A tyrosine sits on a helix of the target with arginines on either side, in a site that also takes in acidic residues and neighbouring loops and strands. The target is an ArsR-family transcriptional regulator from Halobacteria, possibly just one domain of it, and the binder is a nanobody.

Target sequence: MSASDAEAVNDDPSIDRWERVRDLPPSAKLVAKVLEYEETLSQSELAEETLLPPRTVRYALTRLEEADAVESRFSFTDARKRLYTLAL

Starting nanobody, numbered sequentially along the chain: QVQLVESGGGLAKPGGSLRLSCVATGTISNILGRGWYRQAPGKDRELVAEILRDGNTYYADSVKGRFTISRDDAKNAVYLQMSDLKSEDTAVYYCNIAAPPGGGFSDAFEDYWGQGTRVTVSS

Computed backbone of the complex, before any changes:
Amino acid sequence: MSASDAEAVNDDPSIDRWERVRDLPPSAKLVAKVLEYEETLSQSELAEETLLPPRTVRYALTRLEEADAVESRFSFTDARKRLYTLAL
Amino acid sequence: QVQLVESGGGLAKPGGSLRLSCVATGTISNILGRGWYRQAPGKDRELVAEILRDGNTYYADSVKGRFTISRDDAKNAVYLQMSDLKSEDTAVYYCNIAAPPGGGFSDAFEDYWGQGTRVTVSS
């Protein structure tokens, strides 16, 4: 693969991926940006990191999951705890 | 105009069970979540359980493992199955629907509330 081919591929994908959140509310964008930085967080950790009300975080995560911008799993250490990661 | 009608409250003994139902009349578009809140005398209204439009559920820590929220979209209904009831579950339970007032661009949402159904747990 030539260097020009690799650079063209790398230049476009991240911008296209973030387009999935363009039309979401500001809370969803903030949650997505925090997950970009922190990688994996629970709902309560997201509320702490974003300073958003827990209810607002829940709705933001719903919108992000519907846009395929985050995915979730139950925690291995606490099966009652759902963890979220960026899926852009 | 939208009305939420709760039913299923009443008197229970500790360890008992009740099933709350809430049926919405009218149409609400783009529902974000349906849920149950409760208010005990002298306390603020608190979330008990919520089911979001993607199907994810959230519970207050005090009810996890004892209460289950579910919905029936065809009947426009939401339910709360309460098991292993405790005296601290005594409260008025309110059905809630949260929906945006317009498009999905804003963080704004409106709450729709039922009139409440009383649950009393006493020995």

All structures and outcomes here are computed from models of the interface, and none is measured. Each variant is compared with the working design, the best so far, which at first is the starting nanobody.

Q: What does E50M do in CDR2?

A: Predicted binding is far weaker, so Glu50 stays. This glutamate forms a salt bridge with target Arg58, and both hydrogen-bonds to and rests against target Tyr59. With methionine, no reliable pose emerges, probably because an uncharged side chain cannot replace those polar links.

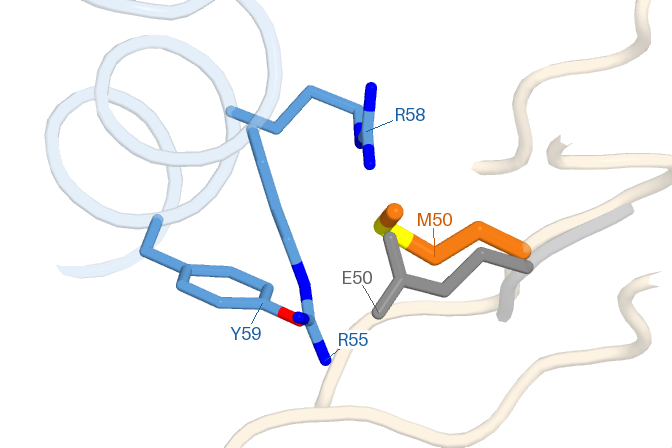
E50M laid onto the earlier pose near target Arg55, Arg58 and Tyr59, with the old side chain gray, the new one orange and target residues blue. Only one of the repeated predictions is pictured each time, with dashes for its possible hydrogen bonds; some don't hold up in repeat predictions, and the text doesn't count them.

Q: How does D54N, also in CDR2, fare?

A: It is computed to be favorable and becomes the working design. Asp54 lies near the like-charged target Glu65, whereas asparagine hydrogen-bonds to that glutamate and touches target Thr62. Relief of repulsion likely outweighs the packing lost between binder Asp107 and target Pro25.

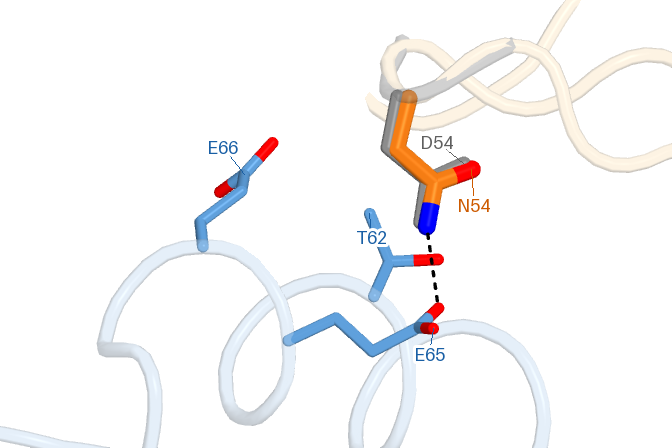
D54N beside target Thr62, Glu65 and Glu66.

Q: What if E50L is combined with G104Q, S106V and F109L in CDR3?

A: The variant is far inferior by the score and is dropped, with no dependable pose. Binder Gly104 and Ser106 only graze the target, but Phe109 lies against target Arg55 and Tyr59. Losing Glu50 could be enough, although the changes cannot be separated.

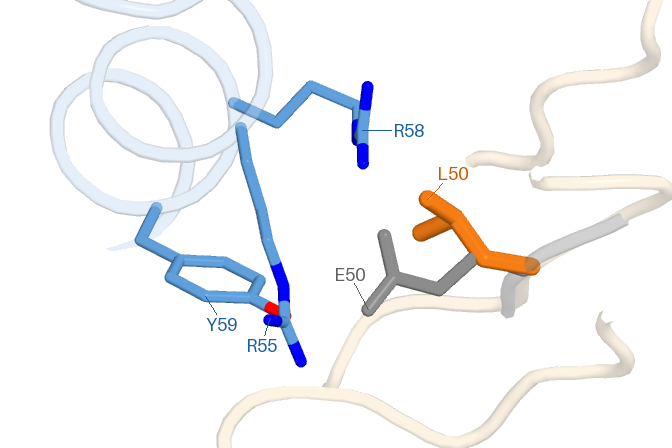
E50L laid onto the earlier pose near target Arg55, Arg58 and Tyr59.

Q: What follows from R53S in CDR2?

A: Predicted binding is weaker, and Arg53 remains. Despite sitting near the positive target Arg63, it packs against target Glu66 and forms a salt bridge with it. Serine offers only a hydrogen bond to Glu66, and packing gained elsewhere apparently fails to compensate.

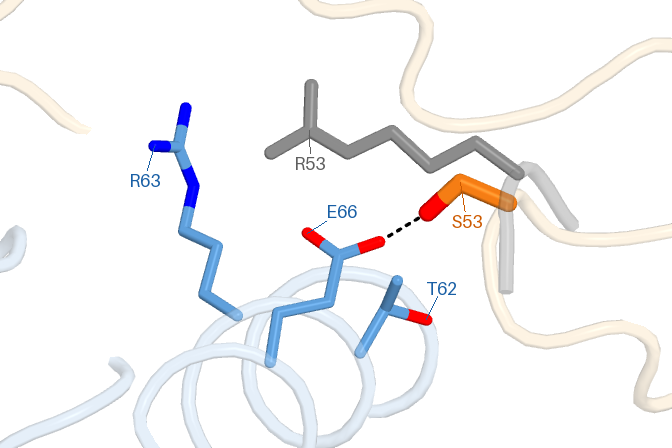
R53S with target Thr62, Arg63 and Glu66.

Q: How do N56L and Y58T in CDR2 perform with F105K and S106I in CDR3?

A: The set is computed to be highly unfavorable and is discarded. Binder Leu56 touches target Arg82 but lacks asparagine's hydrogen bond to Glu65, and binder Asn54 loses contact with target Thr62. The smaller binder Thr58 still meets target Arg58, while Ile106 remains peripheral. Binder Lys105 adds a salt bridge to target Asp23, so one new charge pair does not guarantee a gain.

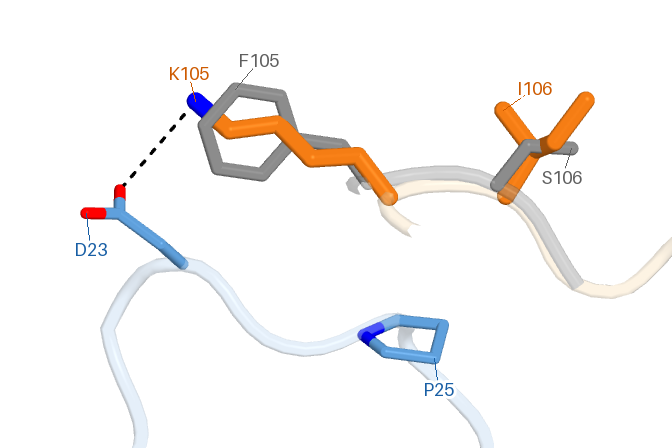
F105K and S106I near target Asp23 and Pro25.

Q: And F105Q alone?

A: Predicted binding is about the same, and the working design stands. Phe105 rests on target Asp23, while glutamine merely brushes that loop and Arg63. The aromatic ring seems to contribute little.

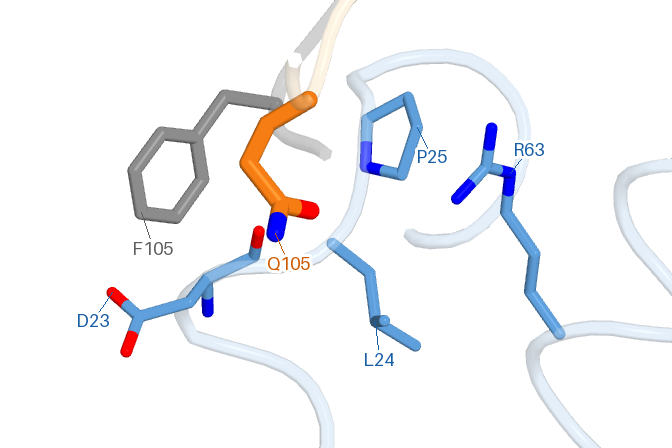
F105Q near target Asp23, Leu24, Pro25 and Arg63.

Q: What does L32I do in CDR1?

A: It is superior by the score and is carried forward. Leucine packs against target Tyr59, and isoleucine extends that contact to Thr62 and Arg63. The two are the same size, so branching nearer the backbone probably suits this helix face better.

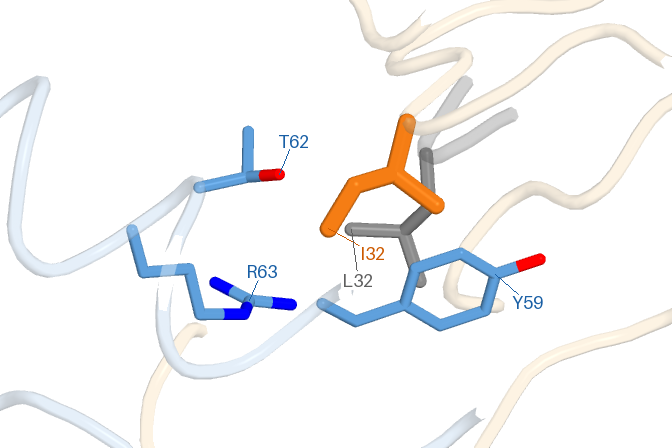
L32I with target Tyr59, Thr62 and Arg63.

Q: What happens with I32L, N56D, F109R and D111Y together?

A: Predicted binding is much weaker, and the variant, which has no trustworthy pose, is set aside. Besides undoing the isoleucine, it puts an acid where binder Asn56 bonds to target Glu65 and a positive charge where Phe109 meets target Arg55. It also removes the salt bridge from CDR3 Asp111 to Arg55. Any of these could contribute.

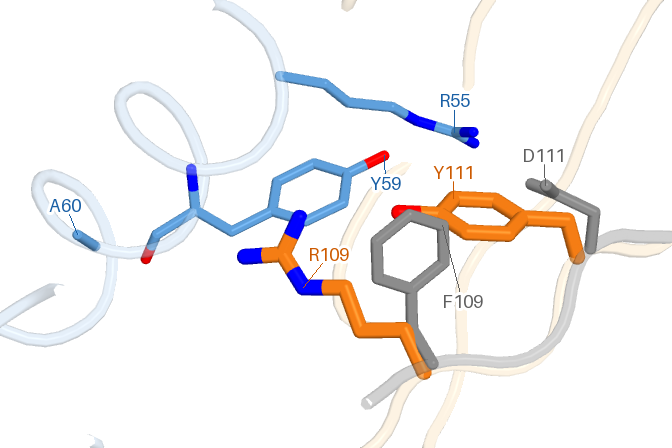
F109R and D111Y laid onto the earlier pose near target Arg55, Tyr59 and Ala60.

Q: How does I32V compare?

A: It is computed to be strongly unfavorable, so Ile32 stays. Valine holds on to target Tyr59 but loses Thr62 and Arg63, although the backbone of binder Gly104 gains a hydrogen bond to Arg63. Valine branches as isoleucine does but is shorter, suggesting that reach matters along with shape.

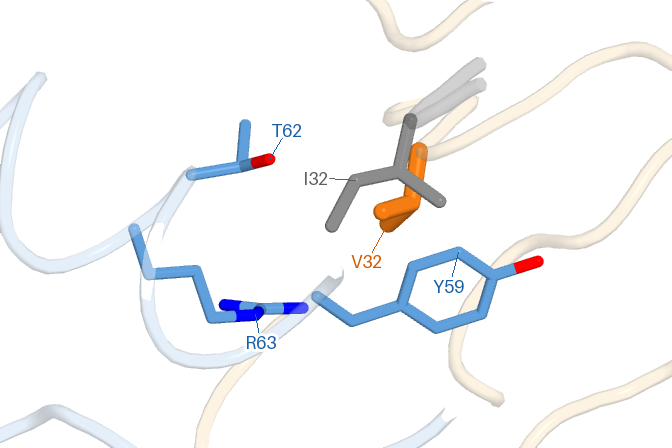
I32V with target Tyr59, Thr62 and Arg63.

Q: What comes of N54G, P101V, G104P and F105R?

A: Predicted binding is stronger, and all four enter the working design. Binder Arg105 keeps the packing on target Asp23 and adds a salt bridge. Gly54 gives up the bond to target Glu65 and scarcely reaches Thr62, but does not restore the acid. Position 101 has no steady contact before or after, and position 104 only skims the target, though proline may stiffen CDR3. The salt bridge plausibly helps, but no change is isolated.

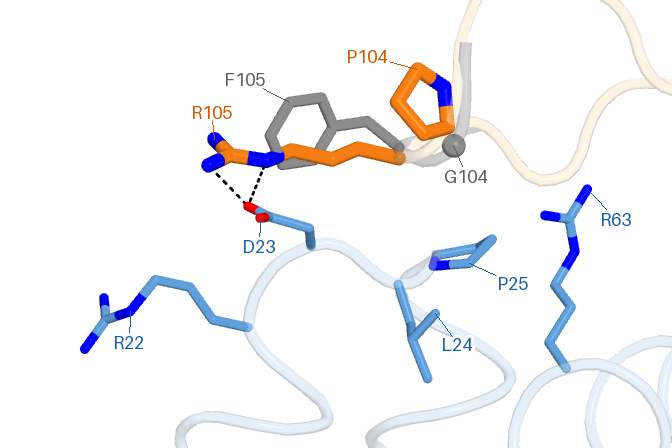
F105R and G104P near target Arg22, Asp23, Leu24, Pro25 and Arg63.

Q: What about R53N with the CDR3 changes N96R, R105Q and F109W?

A: This variant is far inferior by the score and is not kept. The binder's salt bridges to target Glu66 and Asp23 disappear. Binder Asn96 hydrogen-bonds to target Arg55, whereas Arg96 brings a like charge close to it while bonding to Tyr59. Binder Trp109 keeps Tyr59 but trades target Arg55 for Thr56. Poorer charge matching is a likely cause.

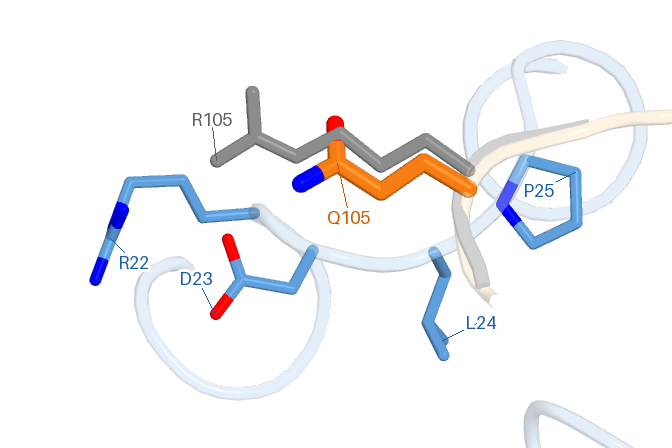
R105Q near target Arg22, Asp23, Leu24 and Pro25.

Q: How do I32T, E50I, L52F and D111Y fare together?

A: Predicted binding is far weaker, and the working design is unchanged. The model cannot place the variant with confidence. Binder Ile32, Glu50 and CDR2 Leu52 all touch target Tyr59, and the acids paired with target Arg58 and Arg55 are both replaced, leaving several possible causes.

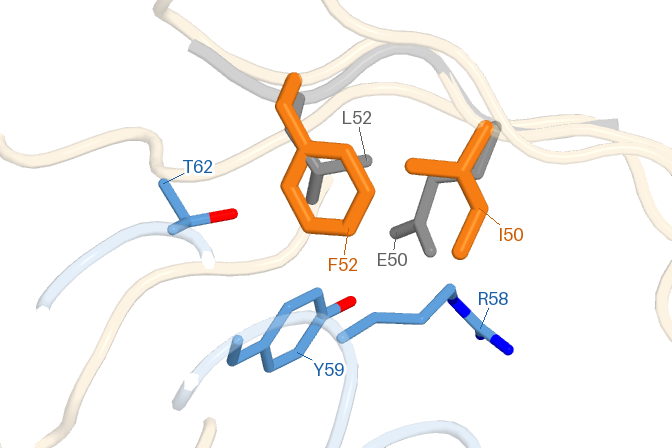
L52F and E50I laid onto the earlier pose near target Arg58, Tyr59 and Thr62.

Q: What is the effect of I32E, L52Y, A98M and P104V?

A: The combination is computed to be very unfavorable and is dropped. Binder Glu32 still touches target Tyr59 but lies near the like-charged Glu66. The bulkier binder Tyr52 shifts from Tyr59 to target Arg58 and Thr62, and CDR3 Met98 from Tyr59 to Arg55. Binder Glu50 also loses Tyr59, and framework Tyr37 loses its hydrogen bond to Arg55. A backbone bond from Val104 to target Arg63 seems poor compensation.

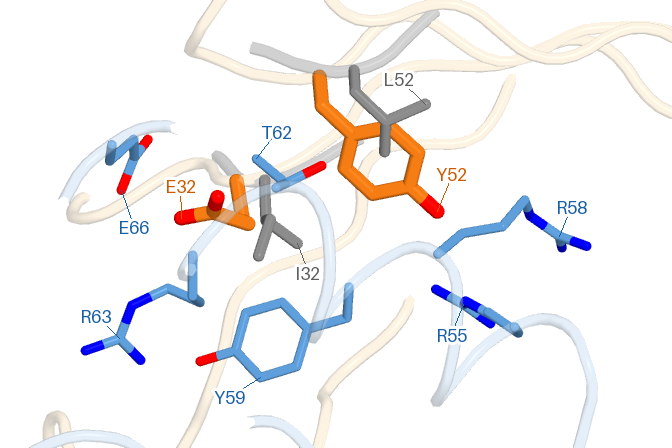
I32E and L52Y among target Arg55, Arg58, Tyr59, Thr62, Arg63 and Glu66.

Q: What does R53N do by itself?

A: It is inferior by the score, so Arg53 is retained. Like serine, asparagine hydrogen-bonds to target Glu66 without arginine's packing or salt bridge. Both results suggest that a long, positive side chain is worth having despite nearby target Arg63.

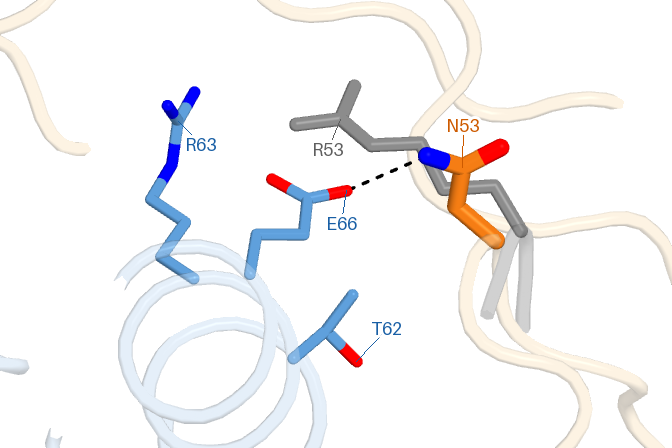
R53N with target Thr62, Arg63 and Glu66.

Q: How does D107S in CDR3 turn out?

A: Predicted binding is weaker, and Asp107 stays. Aspartate nestles against target Pro25 and Ser27, hydrogen-bonding to both the backbone and side chain of Ser27. Serine keeps just the side-chain bond, and binder Arg53 loses packing on target Glu66, though the Pro104 backbone gains a bond to target Arg63. A carboxylate probably grips the start of this helix better.

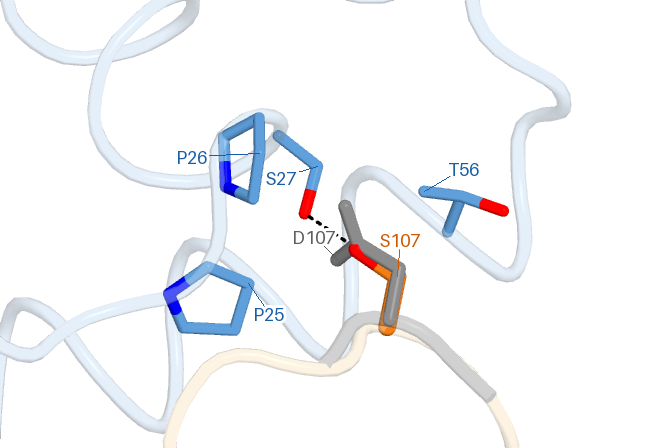
D107S near target Pro25, Pro26, Ser27 and Thr56.

Q: What does F109Y do?

A: The score is essentially level, and Phe109 remains. Either ring lies against target Arg55 and Tyr59, and the added hydroxyl finds no evident partner.

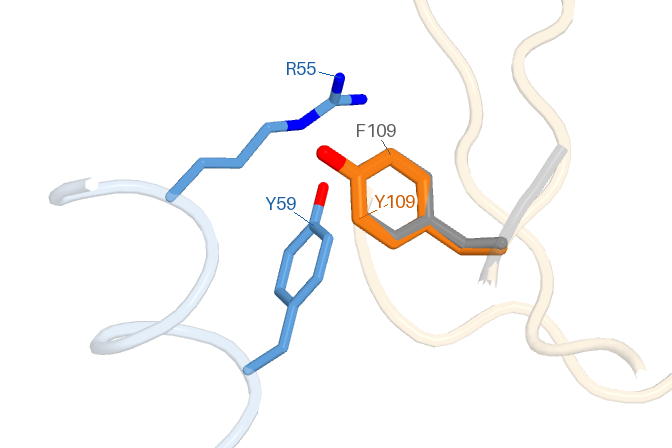
F109Y with target Arg55 and Tyr59.

Q: What if F109Y is joined by I32F, Y58F and D111G?

A: Predicted binding is much weaker, with no convincing pose, and the variant is discarded. Since F109Y alone is neutral, the other changes are likelier causes. They enlarge binder position 32, remove the hydroxyl linking binder Tyr58 to target Tyr84, and eliminate Asp111's salt bridge to target Arg55.

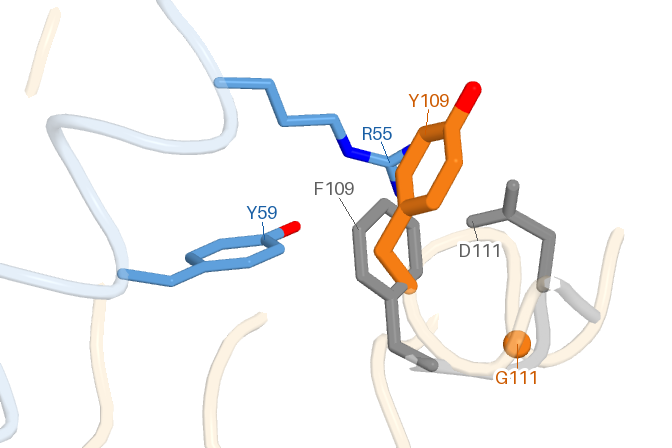
F109Y and D111G laid onto the earlier pose near target Arg55 and Tyr59.

The best design overall carries L32I, D54G, P101V, G104P and F105R. Its modelled interface is confident, and its predicted binding is far stronger than the starting nanobody's.

Final sequence: QVQLVESGGGLAKPGGSLRLSCVATGTISNIIGRGWYRQAPGKDRELVAEILRGGNTYYADSVKGRFTISRDDAKNAVYLQMSDLKSEDTAVYYCNIAAPVGGPRSDAFEDYWGQGTRVTVSS

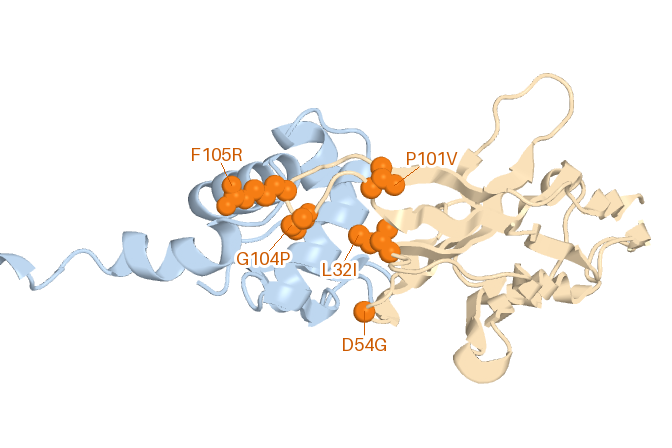
The final complex, with the target pale blue, the binder pale orange and the side chains that differ from the start as orange spheres.

The predictions favor a binder that surrounds target Tyr59 with fitted nonpolar side chains: isoleucine at 32 in preference to leucine or valine, Leu52, Ala98, and phenylalanine or tyrosine at 109. Around that core they favor matched charges and hydrogen bonds, with single changes supporting Glu50 for target Arg58 and Tyr59, Arg53 for target Glu66, and Asp107 for target Ser27. Binder Asp111, Asn96 and Tyr37 hold target Arg55, Arg105 pairs with target Asp23, and Asn56 and Tyr58 bond to target Glu65 and Tyr84, though none of these residues is tested alone.

The predictions argue against an acid at binder position 54, a nonpolar residue at 50, and short neutral side chains at 53 or 107. Less certainly, because the evidence comes from combined changes, they discourage removing Asp111, crowding target Tyr59 with bulkier residues, and placing positive charge beside target Arg55.